# Computational Notebook: An Antibody Fv against a DUF6455 Domain-Containing Protein

## The covered surface and the starting template

The target was a DUF6455 domain-containing protein from Rhodobacterales. The binder, an antibody Fv, covered a surface that mixed greasy patches with charged residues, so both shape and charge had to be matched. Every structure and every binding outcome below was computed from modelled complexes; none was measured. Residues are counted sequentially along each chain, and HC and LC mark the binder's heavy and light chains.

Target sequence: MIGYVEAPRAWSLTRGMARVAGVNLPDAVLEGWLTRAELAEMVDRCQTCTASDACTGWLSHSGRSTVLPAFCRNKTEIEALAS

Starting template: VH: EVQLVQSGAEVKKPGASVKVSCKASGYTFEDYWLYWVRQAPGQGLEWIGEIYPGDGAKNFNEKFKSRATLTVDTSTSTAYLELSSLRSEDTAVYYCAREDKESYWGQGTLVTVSS VL: DIQMTQSPSSLSASVGDRVTITCKASQNIRNYLAWFQQKPGKAPKGLIYSASTLFSGVPSRFSGSGSGTDFTLTISSLQPEDFATYYCQQDYDIPLTFGQGTKVEIK

Folding the sequences together gives this model.
């Protein structure tokens, strides 16, 4: 399954960070930029991430940004998709 | 308890459309991906696509993308698969499923396409 | 599309036997492999995900192993209720694809 997601928060944070960077993650899978497995791994990183409070706070104050915060474990992957 | 209850069997003619429903209960419908699989008589399983009810995100098997429509109604916790331009090879049992660390499947809906 | 090939197509075994079913992927799918059990007239039931992790409520006589392209489902001591068809499935990339199935018959 996409993102063995038991906790909707992990998917919401992953998707939120991507949307701030202008990335639609399901569309990236459909278009072949991202495998389904890679999407599942991104969500799992958020599920095990210890910076979720910082992430929530940053998302609540952010509009659009081409640069994601350094604490984000998905920063490299999301920024690579934002082209 | 989690349940996925599907609509009843359908008999259709070639060229028609069918809409299969999958009503979810026992969990927060918006929070989990739900996927559709079919099985022709005596054959194996074939994945059609998946939908996230929370935001309408979808992935499809390219084979079905032009004929299949996945939708949800969150007010009734119900997912729908519509398959158009039916052919005899679309005769199958259609299943909805929700899987993460637990596996839940609907009871299946037989769609028969014959002239 | 990633092709999944199961072996054998069918087998007959006695209660208490150790049963092994194999699944081969046409490309590296890492551990993104699940196993399902289906009894006649019933929906499939998940047994194993991520190659080796049991779904909740699945008996411990079921186990999975492998990574990359070669995977194995093992039933350590076949029970009468294990008469079914077994499918492997990859969820590494879309479209999700299933093996052709392995029918297990009890002698």

On the target, the charged part of this surface included E6, R15, R36 and E41, and the greasy part included M1, P8, W11, P26, V29, L30 and A37. In the starting model, the binder's HC E50 and LC D91 both formed salt bridges with target R36, HC D55 paired with target R15, and LC R30 paired with target E41. LC I94 rested on target V29 and L30, while HC Y52 lay against target W11. Each trial below was judged against the template of the moment, the best design so far.

## Trial 1: LC I94F

The mutation I94F, in CDR-L3, was predicted to reduce binding, and the template was kept. I94 had nestled against target V29 and L30. With phenylalanine there, the model gave no pose reliable enough to read contacts from. Both side chains are greasy, so the larger size of the ring is the likelier problem, though this is only an inference.

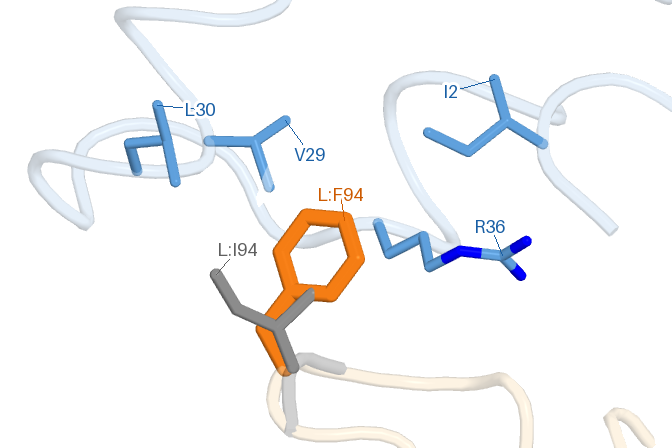
LC I94F laid onto the earlier design's pose, near target I2, V29, L30 and R36, with the old side chain in gray, the new one in orange and the target's residues in blue. Throughout, dashed lines are the polar contacts of just the one model drawn; the text follows the consensus of the predictions, so the two can differ.

## Trial 2: HC K101E + LC Y32W

This trial joined K101E in CDR-H3 with Y32W in CDR-L1. The pair was computed to be unfavorable, so the template did not change. K101 had lain along target E6; Y32 had touched target A37 and hydrogen-bonded to target E41. No dependable pose came back for the double mutant. The glutamate probably hurt by bringing a negative charge toward acidic E6, but the trial could not separate its effect from that of the tryptophan.

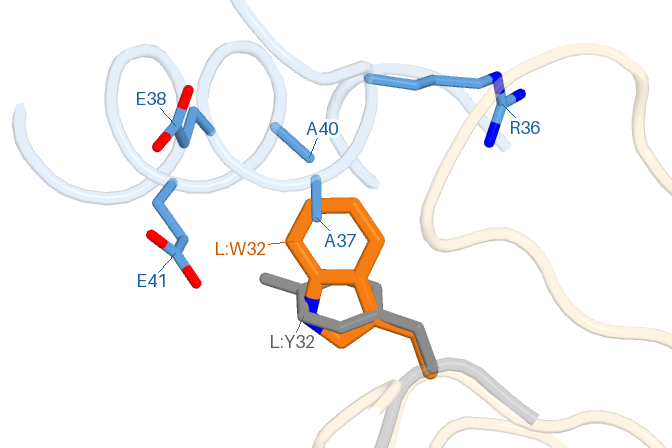
LC Y32W laid onto the earlier design's pose, with target R36, A37, E38, A40 and E41.

## Trial 3: HC Y52L + LC D91S

Here Y52L in CDR-H2 was paired with D91S in CDR-L3. Predicted binding was reduced, and the template stood. Y52 had stacked its contact on target W11, and D91 had made a salt bridge with target R36. The new contacts could not be read with any assurance. Serine carries no charge to pair with R36, and leucine is not aromatic, so either loss may have contributed; the trial did not divide the blame.

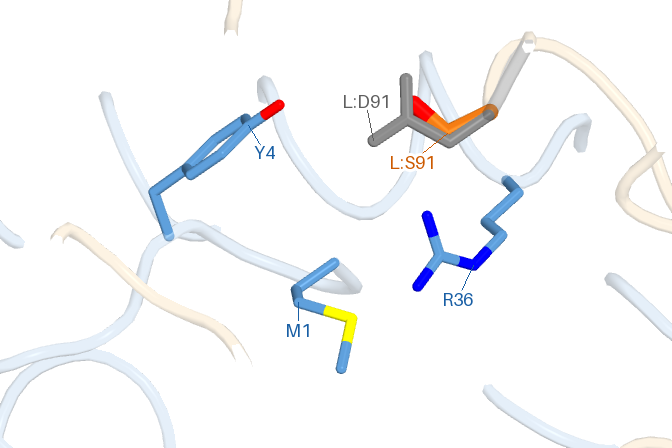
LC D91S laid onto the earlier design's pose, with target M1, Y4 and R36.

## Trial 4: LC P95T

P95T, a single mutation in CDR-L3, was predicted to be damaging, and the earlier template carried on. P95 had no lasting contact with the target, and the threonine variant yielded no trustworthy pose. The contacts therefore do not explain the result. It does show that a binder residue can matter in the predictions without visibly touching the target.

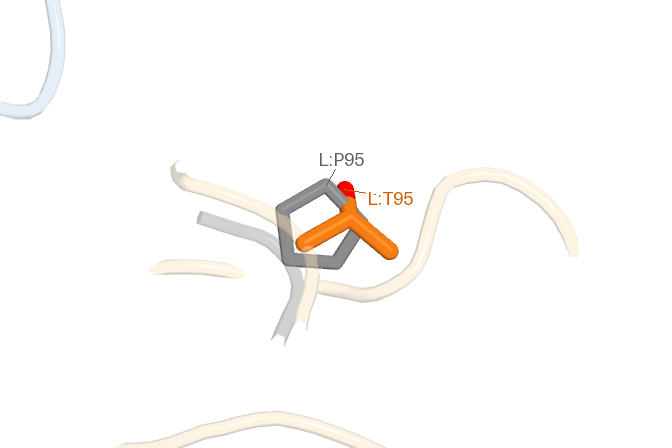
LC P95T, with no target residue close enough to be drawn.

## Trial 5: HC Y35K

The mutation Y35K, in CDR-H1, was computed to be unfavorable, leaving the template as it was. Y35 had sat against target M1, a greasy partner for an aromatic ring. The lysine version could not be placed convincingly. A plausible reason is that a charged, flexible chain is a poor replacement for a ring in a contact of that kind.

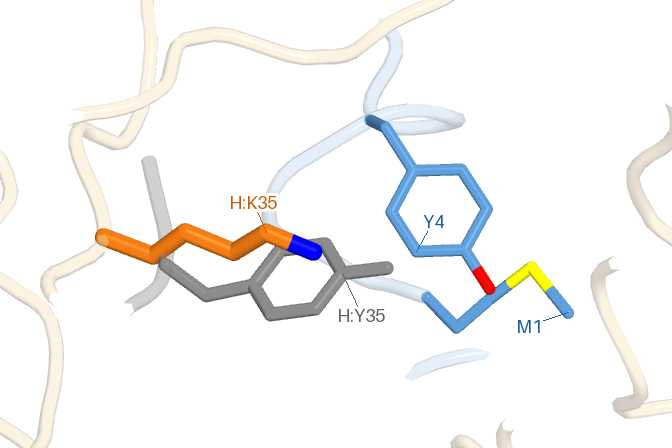
HC Y35K, with target M1 and Y4.

## Trial 6: HC K101S + LC D91Y

K101S in CDR-H3 and D91Y in CDR-L3 were tried together. The combination was predicted to weaken binding, and it was not carried forward. Before the change, K101 lay along target E6 and D91 held its salt bridge with target R36. Afterward, the modelled interface was too uncertain to interpret. Serine removes the positive charge beside E6 and tyrosine removes the negative charge beside R36, so both mutations gave up an attraction. Which of them mattered more remained open.

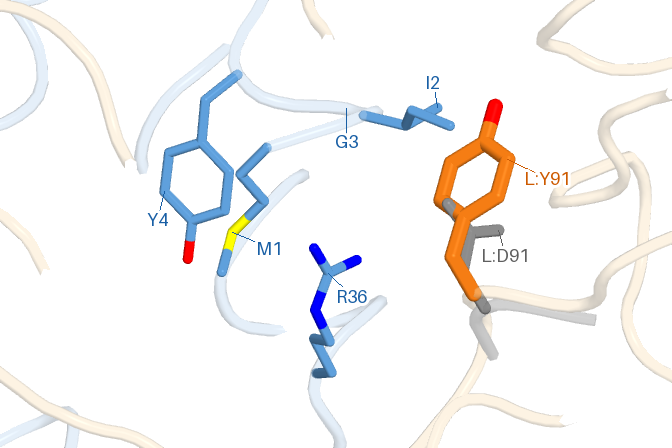
LC D91Y, with target M1, I2, G3, Y4 and R36.

## Trial 7: HC K101Q

K101Q changed the same CDR-H3 position on its own. Predicted binding was again reduced, and the template remained. Glutamine is polar and fairly long, but it is neutral. Although no firm pose was available for the variant, the result fits the idea that the lysine's positive charge is useful near target E6. Glutamate, serine and glutamine all lack that charge.

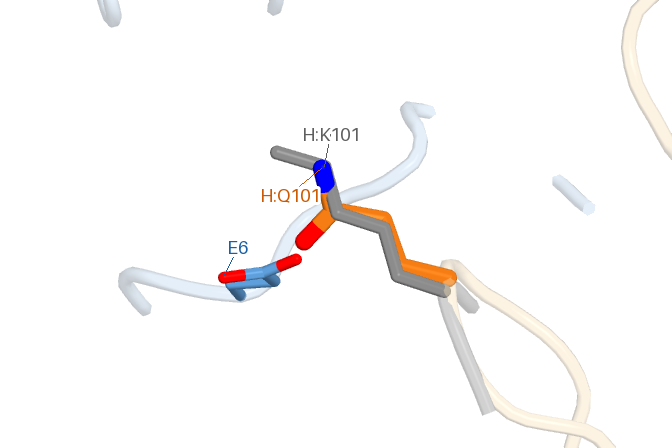
HC K101Q laid onto the earlier design's pose, with target E6.

## Trial 8: LC D93N

The CDR-L3 mutation D93N was predicted to be advantageous, and it became part of the new template. D93 had rested on target T35, with its side chain hydrogen-bonded to the backbone of target R36. N93 kept both contacts. Aspartate and asparagine are close in size and differ mainly in charge, yet the listed contacts were the same, so they do not account for the gain.

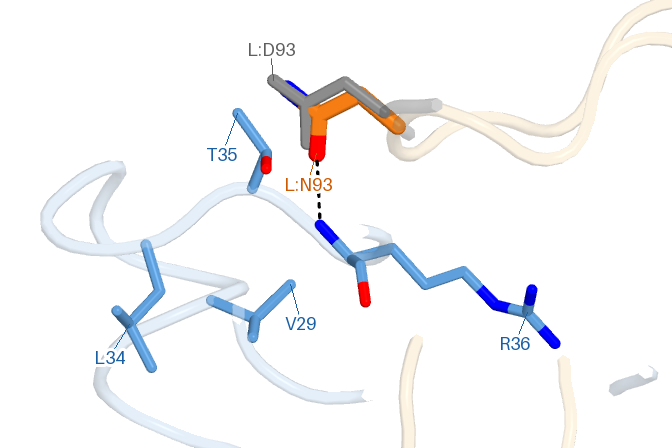
LC D93N, with target V29, L34, T35 and R36.

## Trial 9: HC N59F + LC D91Y

This trial, built on the template with N93, combined N59F in CDR-H2 with D91Y in CDR-L3. Predicted binding was greatly improved, and both mutations entered the template. N59 had made only glancing contact with target Y4, P26, V29 and L30. F59 settled against target I2, P26, V29, L30 and L39, a largely greasy patch that plausibly suits a large, nonpolar ring better than a polar amide.

At LC 91, the salt bridge with target R36 was given up, and the new tyrosine lay on target Y4 instead. Elsewhere, HC Y32 gained contact with target E6, LC A34 met target Y4, and LC Q89 hydrogen-bonded to Y4. Since the mutations arrived together, the trial did not show how much each contributed.

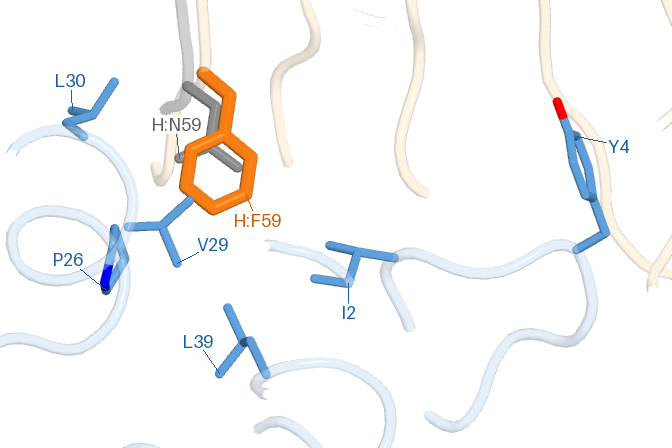
HC N59F, with target I2, Y4, P26, V29, L30 and L39.

## Trial 10: HC D55G + HC F59V

Two CDR-H2 mutations, D55G and F59V, were made in the new template. Together they were predicted to be severely damaging, so neither was kept. D55 had formed a salt bridge with target R15 and a hydrogen bond to target W11, while F59 had filled the greasy patch around target V29 and L30. No solid pose emerged. Glycine has no side chain to supply the acid, and valine, though greasy, is much smaller than phenylalanine. The two losses could not be told apart here.

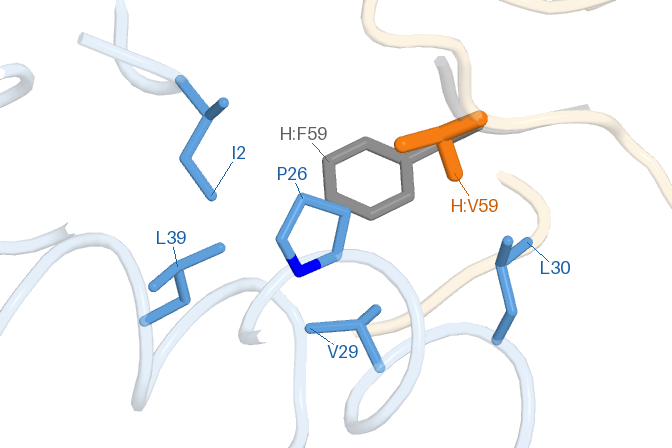
HC F59V laid onto the earlier design's pose, with target I2, P26, V29, L30 and L39.

## Trial 11: HC Y32A

Y32A, in CDR-H1, was computed to be favorable, and alanine moved into the template. Both the old tyrosine and the new alanine touched target E6. The contacts thus give no clear reason for the improvement; they show only that the large aromatic side chain was not needed to stay near E6.

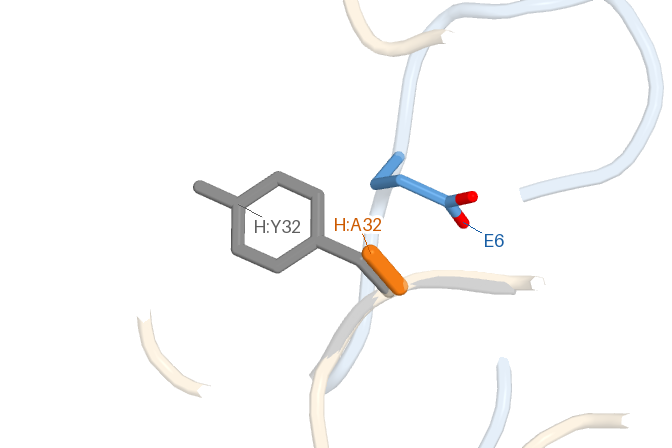
HC Y32A, with target E6.

## Trial 12: LC Y92W + LC N93S

Neighboring CDR-L3 residues were changed by Y92W and N93S. The pair lowered predicted binding, and the template kept Y92 and N93. W92 preserved the contacts of Y92 with target T35 and A37, including a backbone-to-backbone hydrogen bond with A37. S93, however, lost the contact with T35 and the side chain's hydrogen bond to the backbone of R36, keeping only a faint touch on R36. LC Y32 gained contact with target E41. Serine's shorter side chain may explain the missing contacts, but the trial did not isolate it from the tryptophan.

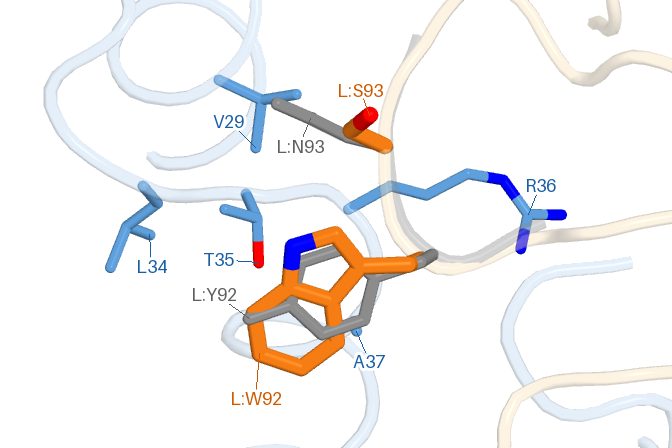
LC Y92W and N93S, with target V29, L34, T35, R36 and A37.

## Trial 13: HC F59G + LC Y49T

F59G in CDR-H2 was joined by Y49T in the light-chain framework. Predicted binding fell sharply, and the template was retained. F59 had covered target P26, V29, L30 and L39; G59 kept only a slight touch on L30. Y49 had lain on target Y4 and V5, and T49 held no lasting contact.

The disturbance reached CDR-H3, where HC D100 lost its hydrogen bond to the backbone of target E6, and HC K101 lost its backbone pairing with target Y4 and its contact with V5. Losing two large aromatic side chains plausibly stripped away much of the greasy contact, with the shares unresolved.

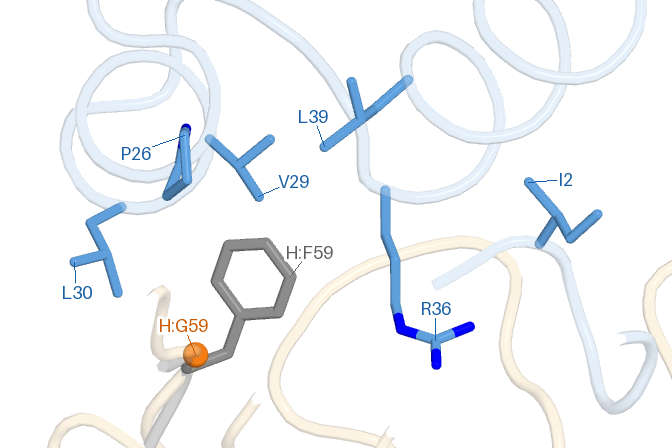
HC F59G, with target I2, P26, V29, L30, R36 and L39.

## Trial 14: HC F59D

F59D tested the CDR-H2 position alone. It was predicted to be strongly damaging, and the template stayed in place. F59 had been surrounded by target P26, V29, L30 and L39, and the aspartate model was too unsure to show what replaced those contacts. A negative charge is poorly suited to a greasy patch, which is the likely reason. With no second mutation present, the large loss belongs to this position.

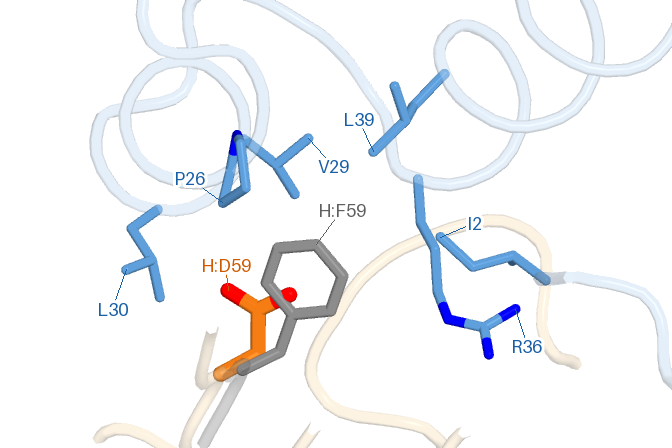
HC F59D laid onto the earlier design's pose, with target I2, P26, V29, L30, R36 and L39.

## Trial 15: LC I94L

The CDR-L3 mutation I94L left predicted binding essentially unchanged, and the template kept isoleucine. I94 had touched target V29, L30 and R36; L94 still met V29 and R36 but no longer made steady contact with L30. Leucine and isoleucine are equally greasy and similar in size, which probably explains why the swap was tolerated.

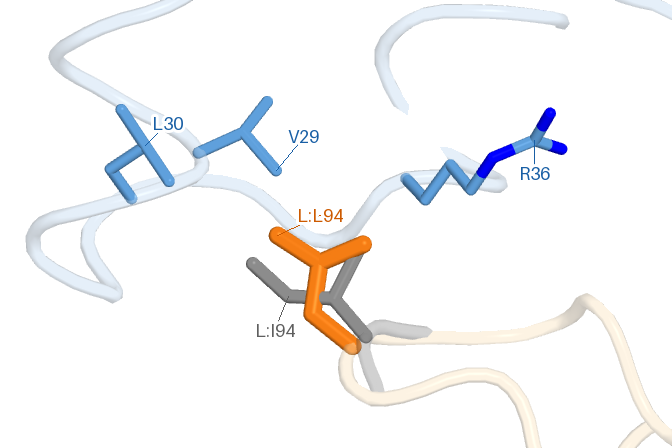
LC I94L, with target V29, L30 and R36.

## Trial 16: HC F59N + LC N93D

F59N and N93D put the starting residues back at both positions. Predicted binding was greatly reduced, and the template was not altered. F59 had held the greasy patch, and N93 had contacted target T35 and the backbone of target R36. The reverted pair gave no settled pose. Polar asparagine in place of the ring is a plausible cause, but part of the loss could come from the aspartate.

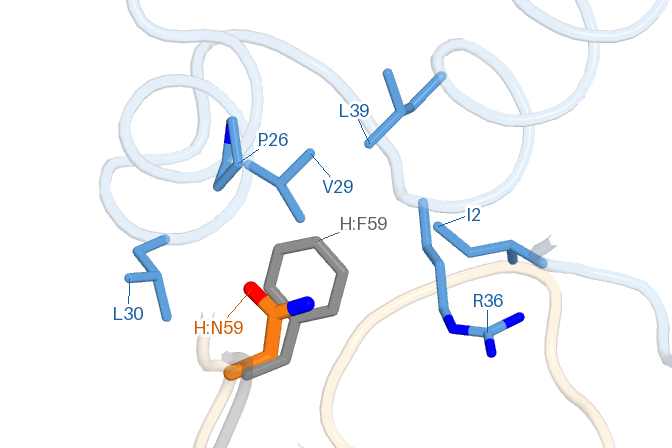
HC F59N laid onto the earlier design's pose, with target I2, P26, V29, L30, R36 and L39.

## Trial 17: HC D55L

D55L changed a single CDR-H2 residue and was computed to be highly unfavorable, so D55 stayed in the template. D55 had a salt bridge with target R15 and a hydrogen bond to target W11. L55 still touched W11 but lost R15, as expected for a side chain without charge.

The whole pose also shifted. HC W33 lost its contact with target I2 and its backbone's hydrogen bond to target E6, and HC E99 came away from target Y4. LC Y91 gained contact with I2, which evidently did not compensate in the prediction.

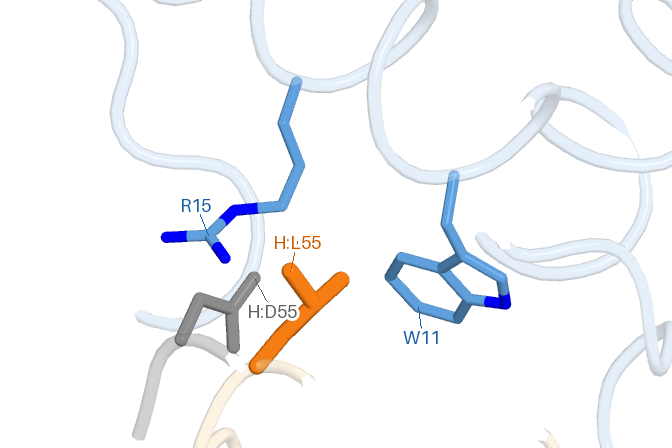
HC D55L, with target W11 and R15.

## The design after the last trial

The overall best was the template formed at trial 11, carrying LC D93N, HC N59F, LC D91Y and HC Y32A. Its binding was predicted to be far better than that of the starting design.

Final design: VH: EVQLVQSGAEVKKPGASVKVSCKASGYTFEDAWLYWVRQAPGQGLEWIGEIYPGDGAKFFNEKFKSRATLTVDTSTSTAYLELSSLRSEDTAVYYCAREDKESYWGQGTLVTVSS VL: DIQMTQSPSSLSASVGDRVTITCKASQNIRNYLAWFQQKPGKAPKGLIYSASTLFSGVPSRFSGSGSGTDFTLTISSLQPEDFATYYCQQYYNIPLTFGQGTKVEIK

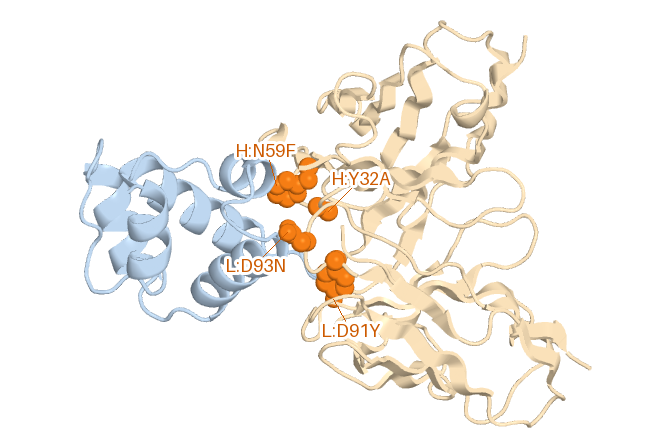
The whole final complex, with the target in pale blue, the binder in pale orange and the side chains that differ from the start as orange spheres.

## What this target wants from a binder

The predictions favor a large aromatic side chain at HC 59, set against target P26, V29, L30 and L39. Aspartate alone was strongly damaging there, and valine, glycine and asparagine all did badly in combinations. HC 55 should keep its acid for target R15: leucine alone cost a great deal, and glycine failed alongside another mutation.

At HC 101, lysine is the favored choice, and neutral or acidic replacements are best avoided. LC 94 favors a medium-sized greasy residue, isoleucine or leucine, over phenylalanine. LC 93 favors asparagine over aspartate, for reasons the contacts do not reveal, while serine is doubtful. HC 32 favors small alanine over tyrosine, HC 35 favors tyrosine over lysine, and LC P95 is better left alone.

LC 91 calls for more caution. Tyrosine there belonged to the greatly improved pair, but it was never tested alone, and it had fared poorly earlier beside HC K101S. HC E50 and LC R30, which pair with target R36 and E41, were never varied; keeping their charges is sensible but untested. Overall, the predictions favor filling the greasy patch with an aromatic ring while preserving the charge pairs around it.